A binder at this site on a gammaproteobacterial anti-sigma factor antagonist faced a mixed chemical problem. Hydrophobic side chains from helices and a neighbouring strand lay among lysines, glutamates and an arginine, so covering the nonpolar surface also meant accommodating charges of both signs.

Target sequence: MLLKHRTQDNVDIVELGGRLVMADAAQARSELLAVVRRGTGRLVVDLSDVGFVDSSGLSVLIAAFKAIEERSGKMVLAGLSPEIQALLELTRLNEIFLVFADAERAVEYLVSAE

Starting antibody Fv: VH: QVQLVQSGAEVKKPGSSVKVSCKASGYSLFDEGFSWVRQAPGQGLEYLGYINLDDGDTNYNDKFKGRVTITADKSTSTAYMELSSLRSEDTAVYYCARSPNDILPNSLDVWGQGTMVTVSS VL: DVVMTQSPLSLPVTLGQPASISCRSSQSLKNSYGYDDLYWFQQRPGQSPRRLIYKGYERDSGVPDRFSGSGSGTDFTLKISRVEAEDVGVYYCMQSLQSPPTFGQGTKLEIK

Modelled complex:
Amino acid sequence: MLLKHRTQDNVDIVELGGRLVMADAAQARSELLAVVRRGTGRLVVDLSDVGFVDSSGLSVLIAAFKAIEERSGKMVLAGLSPEIQALLELTRLNEIFLVFADAERAVEYLVSAE
Amino acid sequence: QVQLVQSGAEVKKPGSSVKVSCKASGYSLFDEGFSWVRQAPGQGLEYLGYINLDDGDTNYNDKFKGRVTITADKSTSTAYMELSSLRSEDTAVYYCARSPNDILPNSLDVWGQGTMVTVSS
Amino acid sequence: DVVMTQSPLSLPVTLGQPASISCRSSQSLKNSYGYDDLYWFQQRPGQSPRRLIYKGYERDSGVPDRFSGSGSGTDFTLKISRVEAEDVGVYYCMQSLQSPPTFGQGTKLEIK
Repeated sequence: MLLKHRTQDNVDIVELGGRLVMADAAQARSELLAVVRRGTGRLVVDLSDVGFVDSSGLSVLIAAFKAIEERSGKMVLAGLSPEIQALLELTRLNEIFLVFADAERAVEYLVSAE
Repeated sequence: QVQLVQSGAEVKKPGSSVKVSCKASGYSLFDEGFSWVRQAPGQGLEYLGYINLDDGDTNYNDKFKGRVTITADKSTSTAYMELSSLRSEDTAVYYCARSPNDILPNSLDVWGQGTMVTVSS
Repeated sequence: DVVMTQSPLSLPVTLGQPASISCRSSQSLKNSYGYDDLYWFQQRPGQSPRRLIYKGYERDSGVPDRFSGSGSGTDFTLKISRVEAEDVGVYYCMQSLQSPPTFGQGTKLEIK
């Protein structure tokens, strides 16, 4: 699992790659929470290069969402495969996360949603 | 699918207490929550409070001023609502309802069958 | 508390005709993400409430597409494009933006 972080238009974009599963969850959680703590308070988590997510991976996303809410920030998701989208719907996490087709759309949303 | 099964109907005297249980079965995500809502005969819906099953955090409608206590047993996936100092006005069907996470704690996506509580002398 | 006002409170409808239920909140229900924390519930006679709509317009799984939600901010509408006999019951709106969550008074839909 790879994590890349960049900032665009005062929005943090975290690109995840590979698999977001139990074996990677602790590292992914630590790195994502560091971005939340030190970042802009506006976060896109880009899943376009993520092939699979399990319950541990969902927990990482939820932890990041809770952490950014604590600082009154916003977090959205981008680039979900149909399989990951179905998982969000199965777990009702689609009610929580706003999902965009790609990071550019997500950035536009966060910039305009002041 | 998640199902919520509540304890059976109760008949109580004024001044006593009632404790209603709500057991969840089926798929459970972490941090799910349970809300309690009541409906007096022929009346609308009224929110009582909420508990997060995982950490026990609660939120109550101030209207009930400490008469309601909500607890949970994570090991059995069961929430409880206790209403004390009962009055005839507390006669109602008491529902539990689930929210799949504590981020939207009052989304109420699944409801129990209801428990009729009758308060009479 | 946020006051939720429904109209009408009683709605007799001919089978196959549309129905429209209004819900007004005493303050905006739009959250920081820009959507509304507004829900619609259906309670058929003798049954528990069932969630139909979340976010003011999103249908729950298994809810027929003849049901639709619209509106924003303080004014919301639930529409049934063609009423069927199974739609008889009481419909409630609920807000969850402010604690405590509050419900409208209910709209009783009947076939006339």

Every judgement of binding came from a prediction of the interface, so structures and outcomes alike were computed rather than measured. Antibody residues are marked heavy or light and numbered sequentially along each chain; unmarked residues belong to the target. Each variant was made from, and compared with, the working design, meaning the best so far.

## Variant 1

Heavy F30→S / light G34→T altered CDR-H1 and CDR-L1. The phenylalanine had packed against target L58, S59 and I62, while the glycine only grazed Y109. The predicted complex was far looser than with the starting design, and no reliable pose emerged. Loss of the ring's hydrophobic contacts was a plausible cause, although replacing glycine could also have strained the light loop.

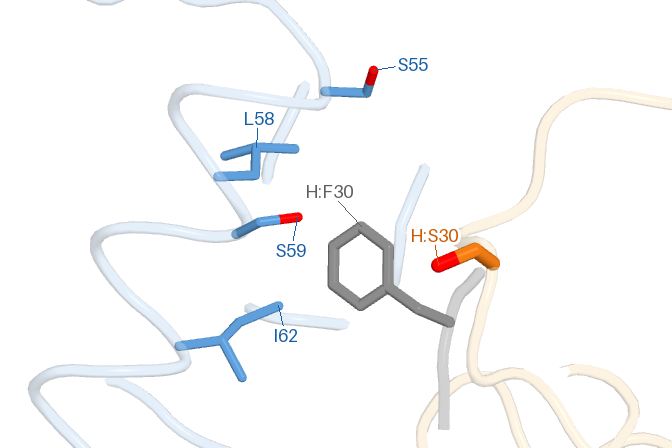
Heavy F30→S, with the old side chain gray, the new one orange and target S55, L58, S59 and I62 blue. Dashes in these pictures mark polar contacts in a single prediction; only those that persist from model to model count as bonds in the text.

## Variant 2

Light Y33→K replaced a CDR-L1 tyrosine that lay against target F65, K74 and L98. It had hydrogen-bonded to E69 and the M75 backbone, and through its own backbone to Y109. In the presence of lysine, predicted binding appeared greatly diminished. The new contacts were uncertain, but a flexible cation probably could not reproduce the ring's packing, particularly beside K74.

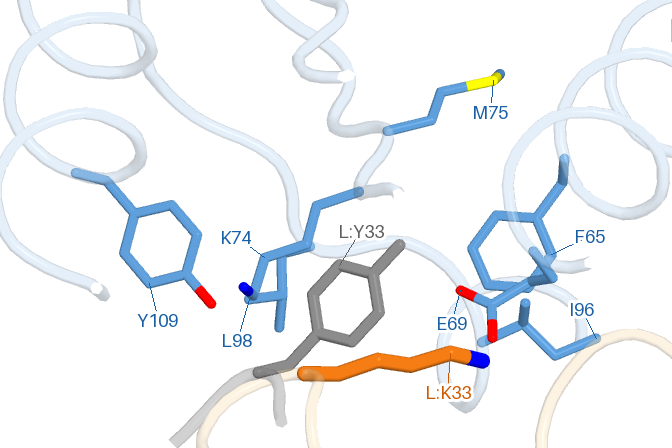
Light Y33→K overlaid on the earlier pose, near target F65, E69, K74 and M75.

## Variant 3

Light Y33→H put a smaller, polar ring in place of the same tyrosine. With histidine, the antibody ranked far below the working design in predicted binding and could not be placed reliably. Aromatic character alone seemed insufficient, perhaps because histidine lacked the reach to bond with target E69 and M75.

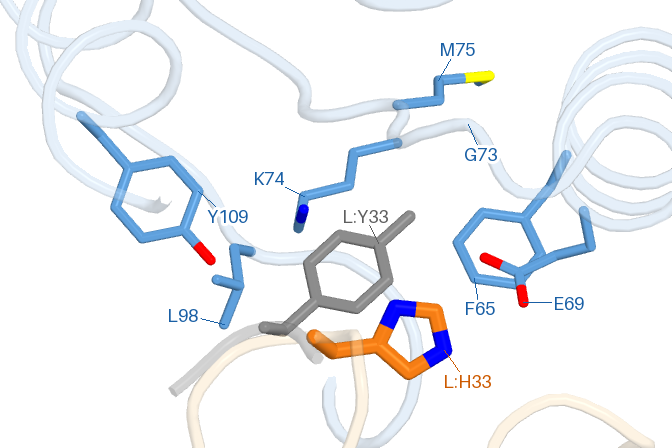
Light Y33→H overlaid on the earlier pose, near target F65, E69, M75 and L98.

## Variant 4

Heavy D102→S removed a CDR-H3 carboxylate that had formed a salt bridge with target K66. The variant's computed affinity stayed about level with the working design, and the substitution was not kept. Serine hydrogen-bonded to K66, and nearby packing shifted: heavy I103 gained I62, for example, while heavy L104 lost E95. A neutral polar partner for K66 therefore seemed adequate here.

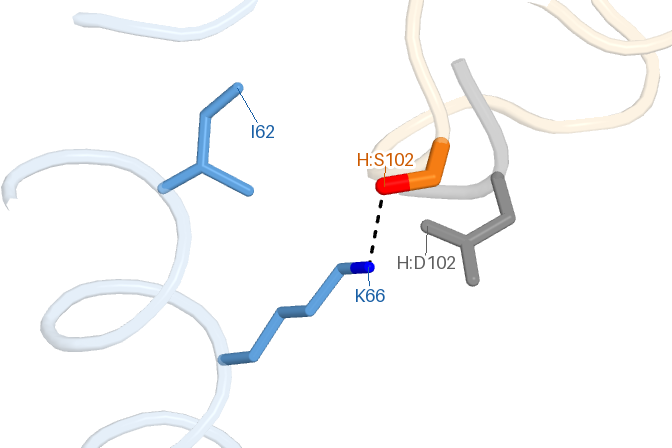
Heavy D102→S beside target I62 and K66.

## Variant 5

Heavy D57→Y / N101→L / D102→Y changed a CDR-H2 residue without lasting target contact and two CDR-H3 residues, which had respectively touched I96 and paired with K66. The modelled complex was much looser than with the working design, and its geometry was uncertain. The new CDR-H3 side chains may have crowded the interface, though no substitution was tested alone.

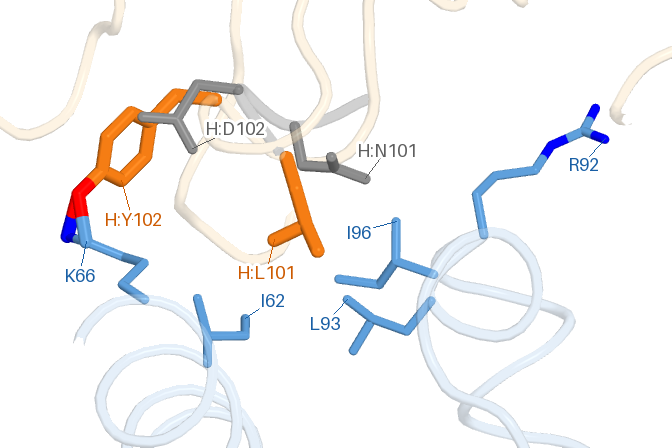
Heavy N101→L / D102→Y among target I62, K66, R92, L93 and I96.

## Variant 6

Heavy I103→Y / light Y35→F / light K55→I affected three loops. The isoleucine had nestled against target F65, K66 and I96, the tyrosine against L98, and the lysine against E95. With these substitutions, predicted binding appeared sharply diminished, leaving no dependable pose. Tyrosine may have been too bulky for the isoleucine's place, and losing a positive charge near E95 could have contributed.

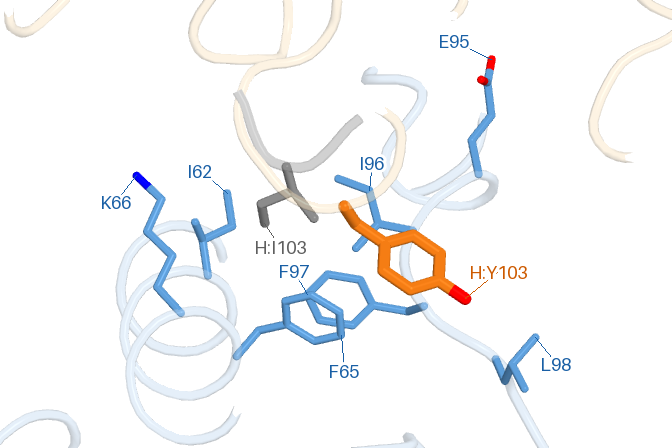
Heavy I103→Y overlaid on the earlier pose, near target F65, K66 and I96.

## Variant 7

Light Y35→I exchanged the CDR-L1 ring resting on target L98 for a branched aliphatic group. With isoleucine, the antibody ranked above the working design in predicted binding, and the substitution was carried forward. Isoleucine also packed against L98. A compact nonpolar group may have fitted that leucine better, but the unchanged contacts did not explain the gain.

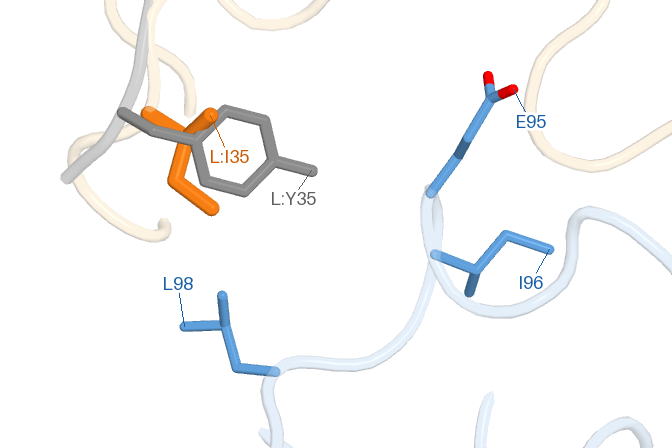
Light Y35→I beside target E95, I96 and L98.

## Variant 8

Heavy R98→L / heavy L104→K / light Y33→F replaced an arginine close to target R92, a leucine touching E95 and I96, and the tyrosine bonded to the M75 backbone. The variant's expected affinity sank far below the working design, without a trustworthy pose. Loss of the tyrosine hydroxyl, a new charge against I96 or altered CDR-H3 support could each have been responsible.

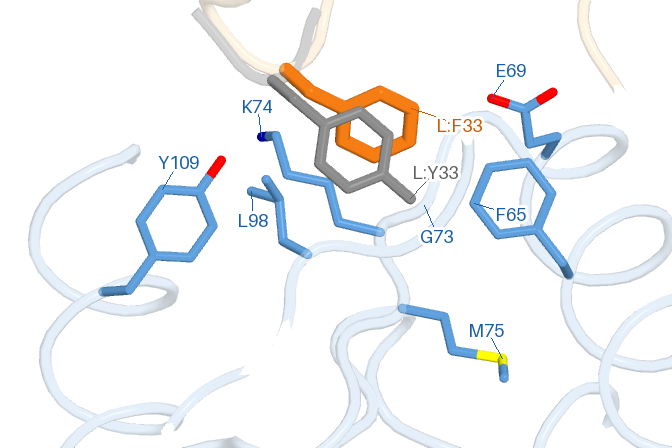
Light Y33→F overlaid on the earlier pose, near target F65, E69, K74 and M75.

## Variant 9

Heavy L29→N / S107→K changed a CDR-H1 leucine lying against target S55 and T91 and a CDR-H3 serine that brushed E95. The predicted complex was far looser than with the working design, and its contacts could not be assigned. Polar asparagine may have forfeited the leucine's packing, or lysine may have lacked room despite the nearby glutamate.

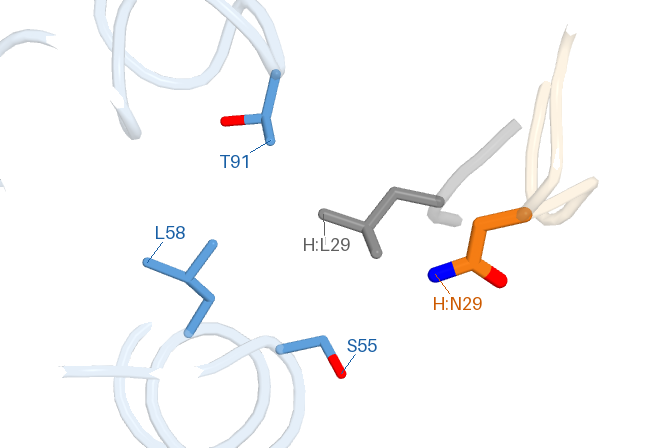
Heavy L29→N overlaid on the earlier pose, near target S55, L58 and T91.

## Variant 10

Heavy G33→A / heavy P100→F / light G56→A replaced two glycines without persistent target contacts and a CDR-H3 proline that had touched R92. In their presence, predicted binding appeared enhanced, and all three substitutions entered the working design. Phenylalanine packed against both R92 and E95, and light K55 gained a hydrogen bond to the E95 backbone. The broad ring plausibly covered the aliphatic stems of these charged residues, although the alanines, still out of steady contact, may have helped by stiffening their loops.

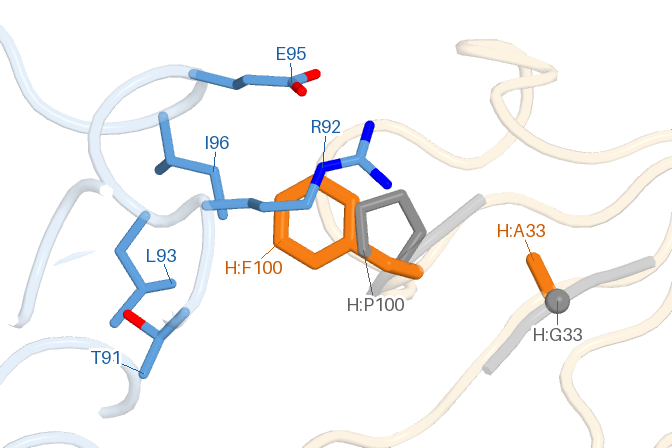
Heavy P100→F / G33→A with target T91, R92, L93, E95 and I96.

## Variant 11

Heavy F100→L / heavy D109→Q / light Y33→V removed the ring over target R92 and E95, a salt bridge to R92, and the tyrosine bonded to E69 and M75. With these substitutions, the antibody ranked far below the working design in computed binding. No convincing pose remained. Losing the tyrosine may have sufficed, given variants 2 and 3, so the heavy substitutions could not be judged.

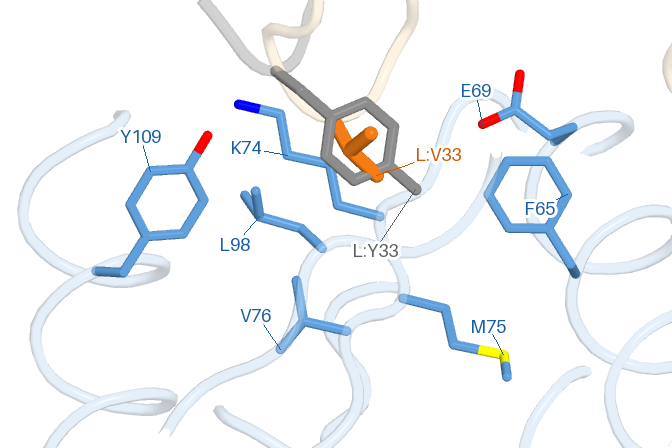
Light Y33→V among target F65, E69, K74, M75 and V76.

## Variant 12

Heavy R98→G deleted a side chain at the base of CDR-H3 whose positive charge had sat near target R92. The variant's predicted affinity fell far below the working design, and its placement became unreliable. The target contacts did not explain this, since relieving repulsion should have helped. Arginine may have supported the loop, or glycine may have made it too flexible.

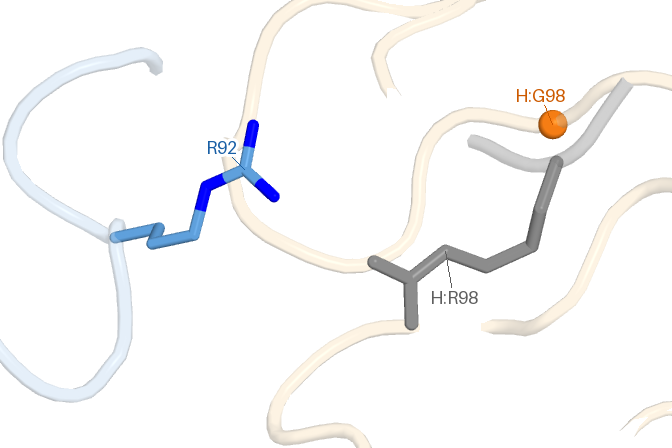
Heavy R98→G overlaid on the earlier pose, beside target R92.

## Variant 13

Light S32→Y / Y54→S enlarged a CDR-L1 residue that skimmed target K74 and shortened a framework residue that had hydrogen-bonded to N94 and leaned on E95. The modelled complex was much looser than with the working design, with no settled arrangement. Either crowding near K74 or loss of the framework contacts could have accounted for this.

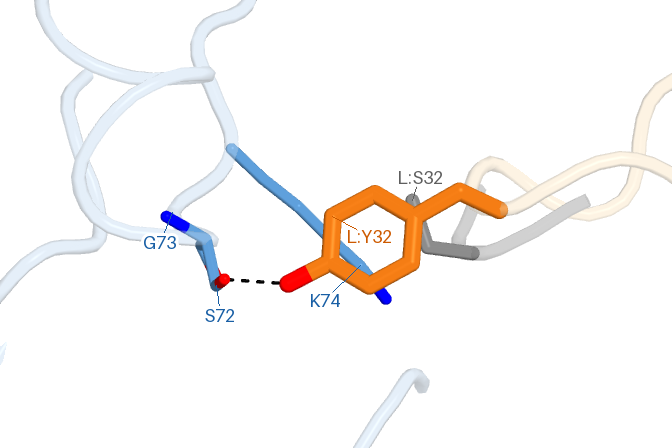
Light S32→Y beside target S72, G73 and K74.

## Variant 14

Heavy D57→K / light Y33→H reversed a CDR-H2 charge that had no stable target partner and replaced the tyrosine lying against F65, K74 and Y109. In the presence of this pair, predicted binding appeared severely diminished, and the contacts were unresolved. Histidine alone had behaved similarly in variant 3, suggesting that the charge reversal offered no rescue.

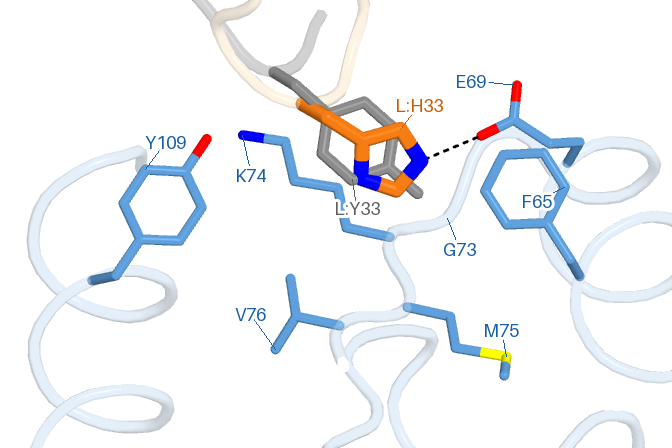
Light Y33→H among target F65, E69, K74, M75 and Y109.

## Variant 15

Heavy F100→Y / N101→D added a hydroxyl to the ring covering target R92 and E95, and a negative charge to the residue touching I96. With both, the antibody ranked below the working design in predicted binding. Tyrosine kept the R92 contact but lost E95, aspartate stayed against I96, and heavy D109 now lay near the like-charged E95. Reduced packing and extra negative charge on a partly nonpolar, partly acidic surface were likely explanations.

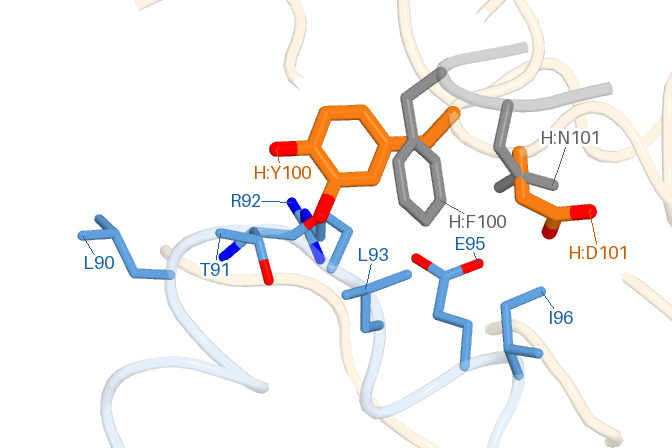
Heavy F100→Y / N101→D near target R92, L93, E95 and I96.

## Variant 16

Heavy D102→Q / light K55→W replaced the salt-bridge partner of target K66 and a CDR-L2 lysine that had hydrogen-bonded to the backbones of N94 and E95. The variant's computed affinity dropped far below the working design, and no credible pose was found. Because serine had been tolerated at heavy 102, suspicion fell more on the bulky tryptophan, although glutamine was not tested alone.

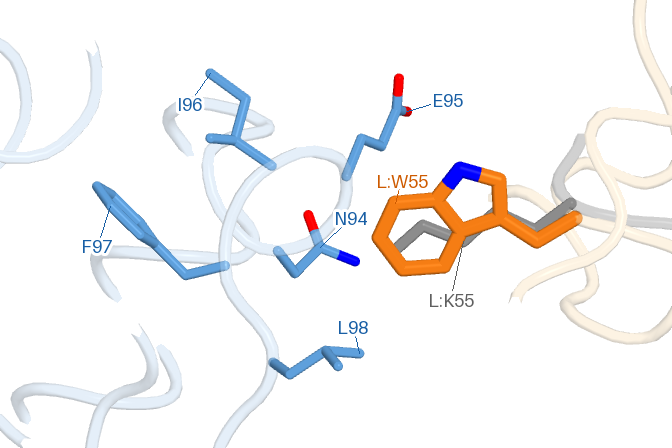
Light K55→W beside target N94, E95, I96, F97 and L98.

## Variant 17

Heavy N101→H / light Y57→S changed the CDR-H3 asparagine touching target I96 and a CDR-L2 tyrosine without sustained target contact. The predicted complex was tighter than with the working design, and both substitutions were kept. Histidine retained I96 and also reached I62, while serine made no regular contact. The ring plausibly bridged the two isoleucines, though an indirect contribution from serine was not excluded.

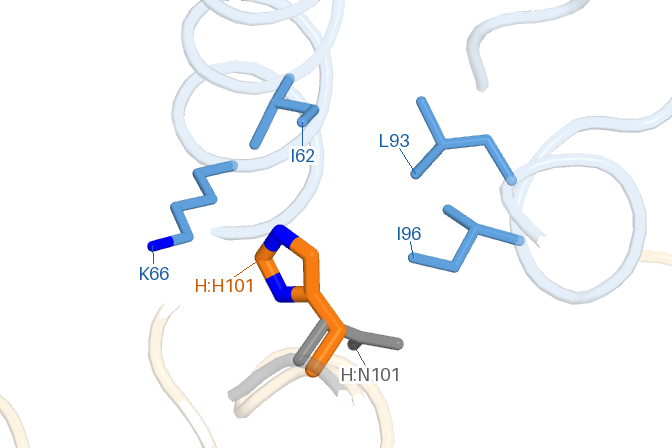
Heavy N101→H among target I62, K66, L93 and I96.

## Preferences of the site

Variant 17 was the best design overall. It carried heavy G33→A / P100→F / N101→H and light Y35→I / G56→A / Y57→S, and ranked far above the start in predicted binding, with an interface modelled at moderate confidence.

Final sequence: VH: QVQLVQSGAEVKKPGSSVKVSCKASGYSLFDEAFSWVRQAPGQGLEYLGYINLDDGDTNYNDKFKGRVTITADKSTSTAYMELSSLRSEDTAVYYCARSFHDILPNSLDVWGQGTMVTVSS VL: DVVMTQSPLSLPVTLGQPASISCRSSQSLKNSYGIDDLYWFQQRPGQSPRRLIYKASERDSGVPDRFSGSGSGTDFTLKISRVEAEDVGVYYCMQSLQSPPTFGQGTKLEIK

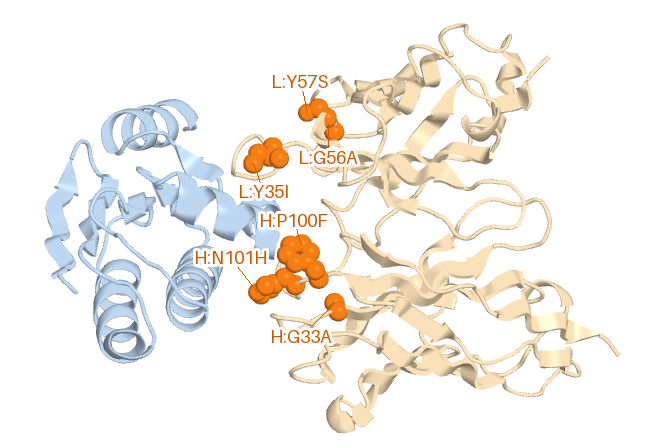
The final complex, with the target pale blue, the antibody pale orange and side chains differing from the start as orange spheres.

The predictions favored tyrosine at light 33, where it combined packing on target F65 and K74 with hydrogen bonds to E69 and the M75 backbone. Every variant that replaced it fared far worse. In CDR-H3, they favored rings at heavy 100 and 101 and aliphatic groups at heavy 103 and 104, all gathered around I96, with heavy L29 and F30 extending the nonpolar cover to T91 and L93. Support for those heavy positions came from contacts and combined substitutions only. Isoleucine was preferred to tyrosine at light 35, although its L98 contact did not persist in the final model.

Around this core, the favored design paired heavy D109 with target R92 and light R51 with E95, while light Y54 and K55 supplied hydrogen bonds at N94 and E95. Either aspartate or serine at heavy 102 served K66. The predictions argued against reducing heavy R98 to glycine, despite its like-charged neighbour. More tentatively, they argued against placing charges on I96, enlarging heavy I103 or light K55, and trading the hydrophobic CDR-H1 contacts for small polar side chains.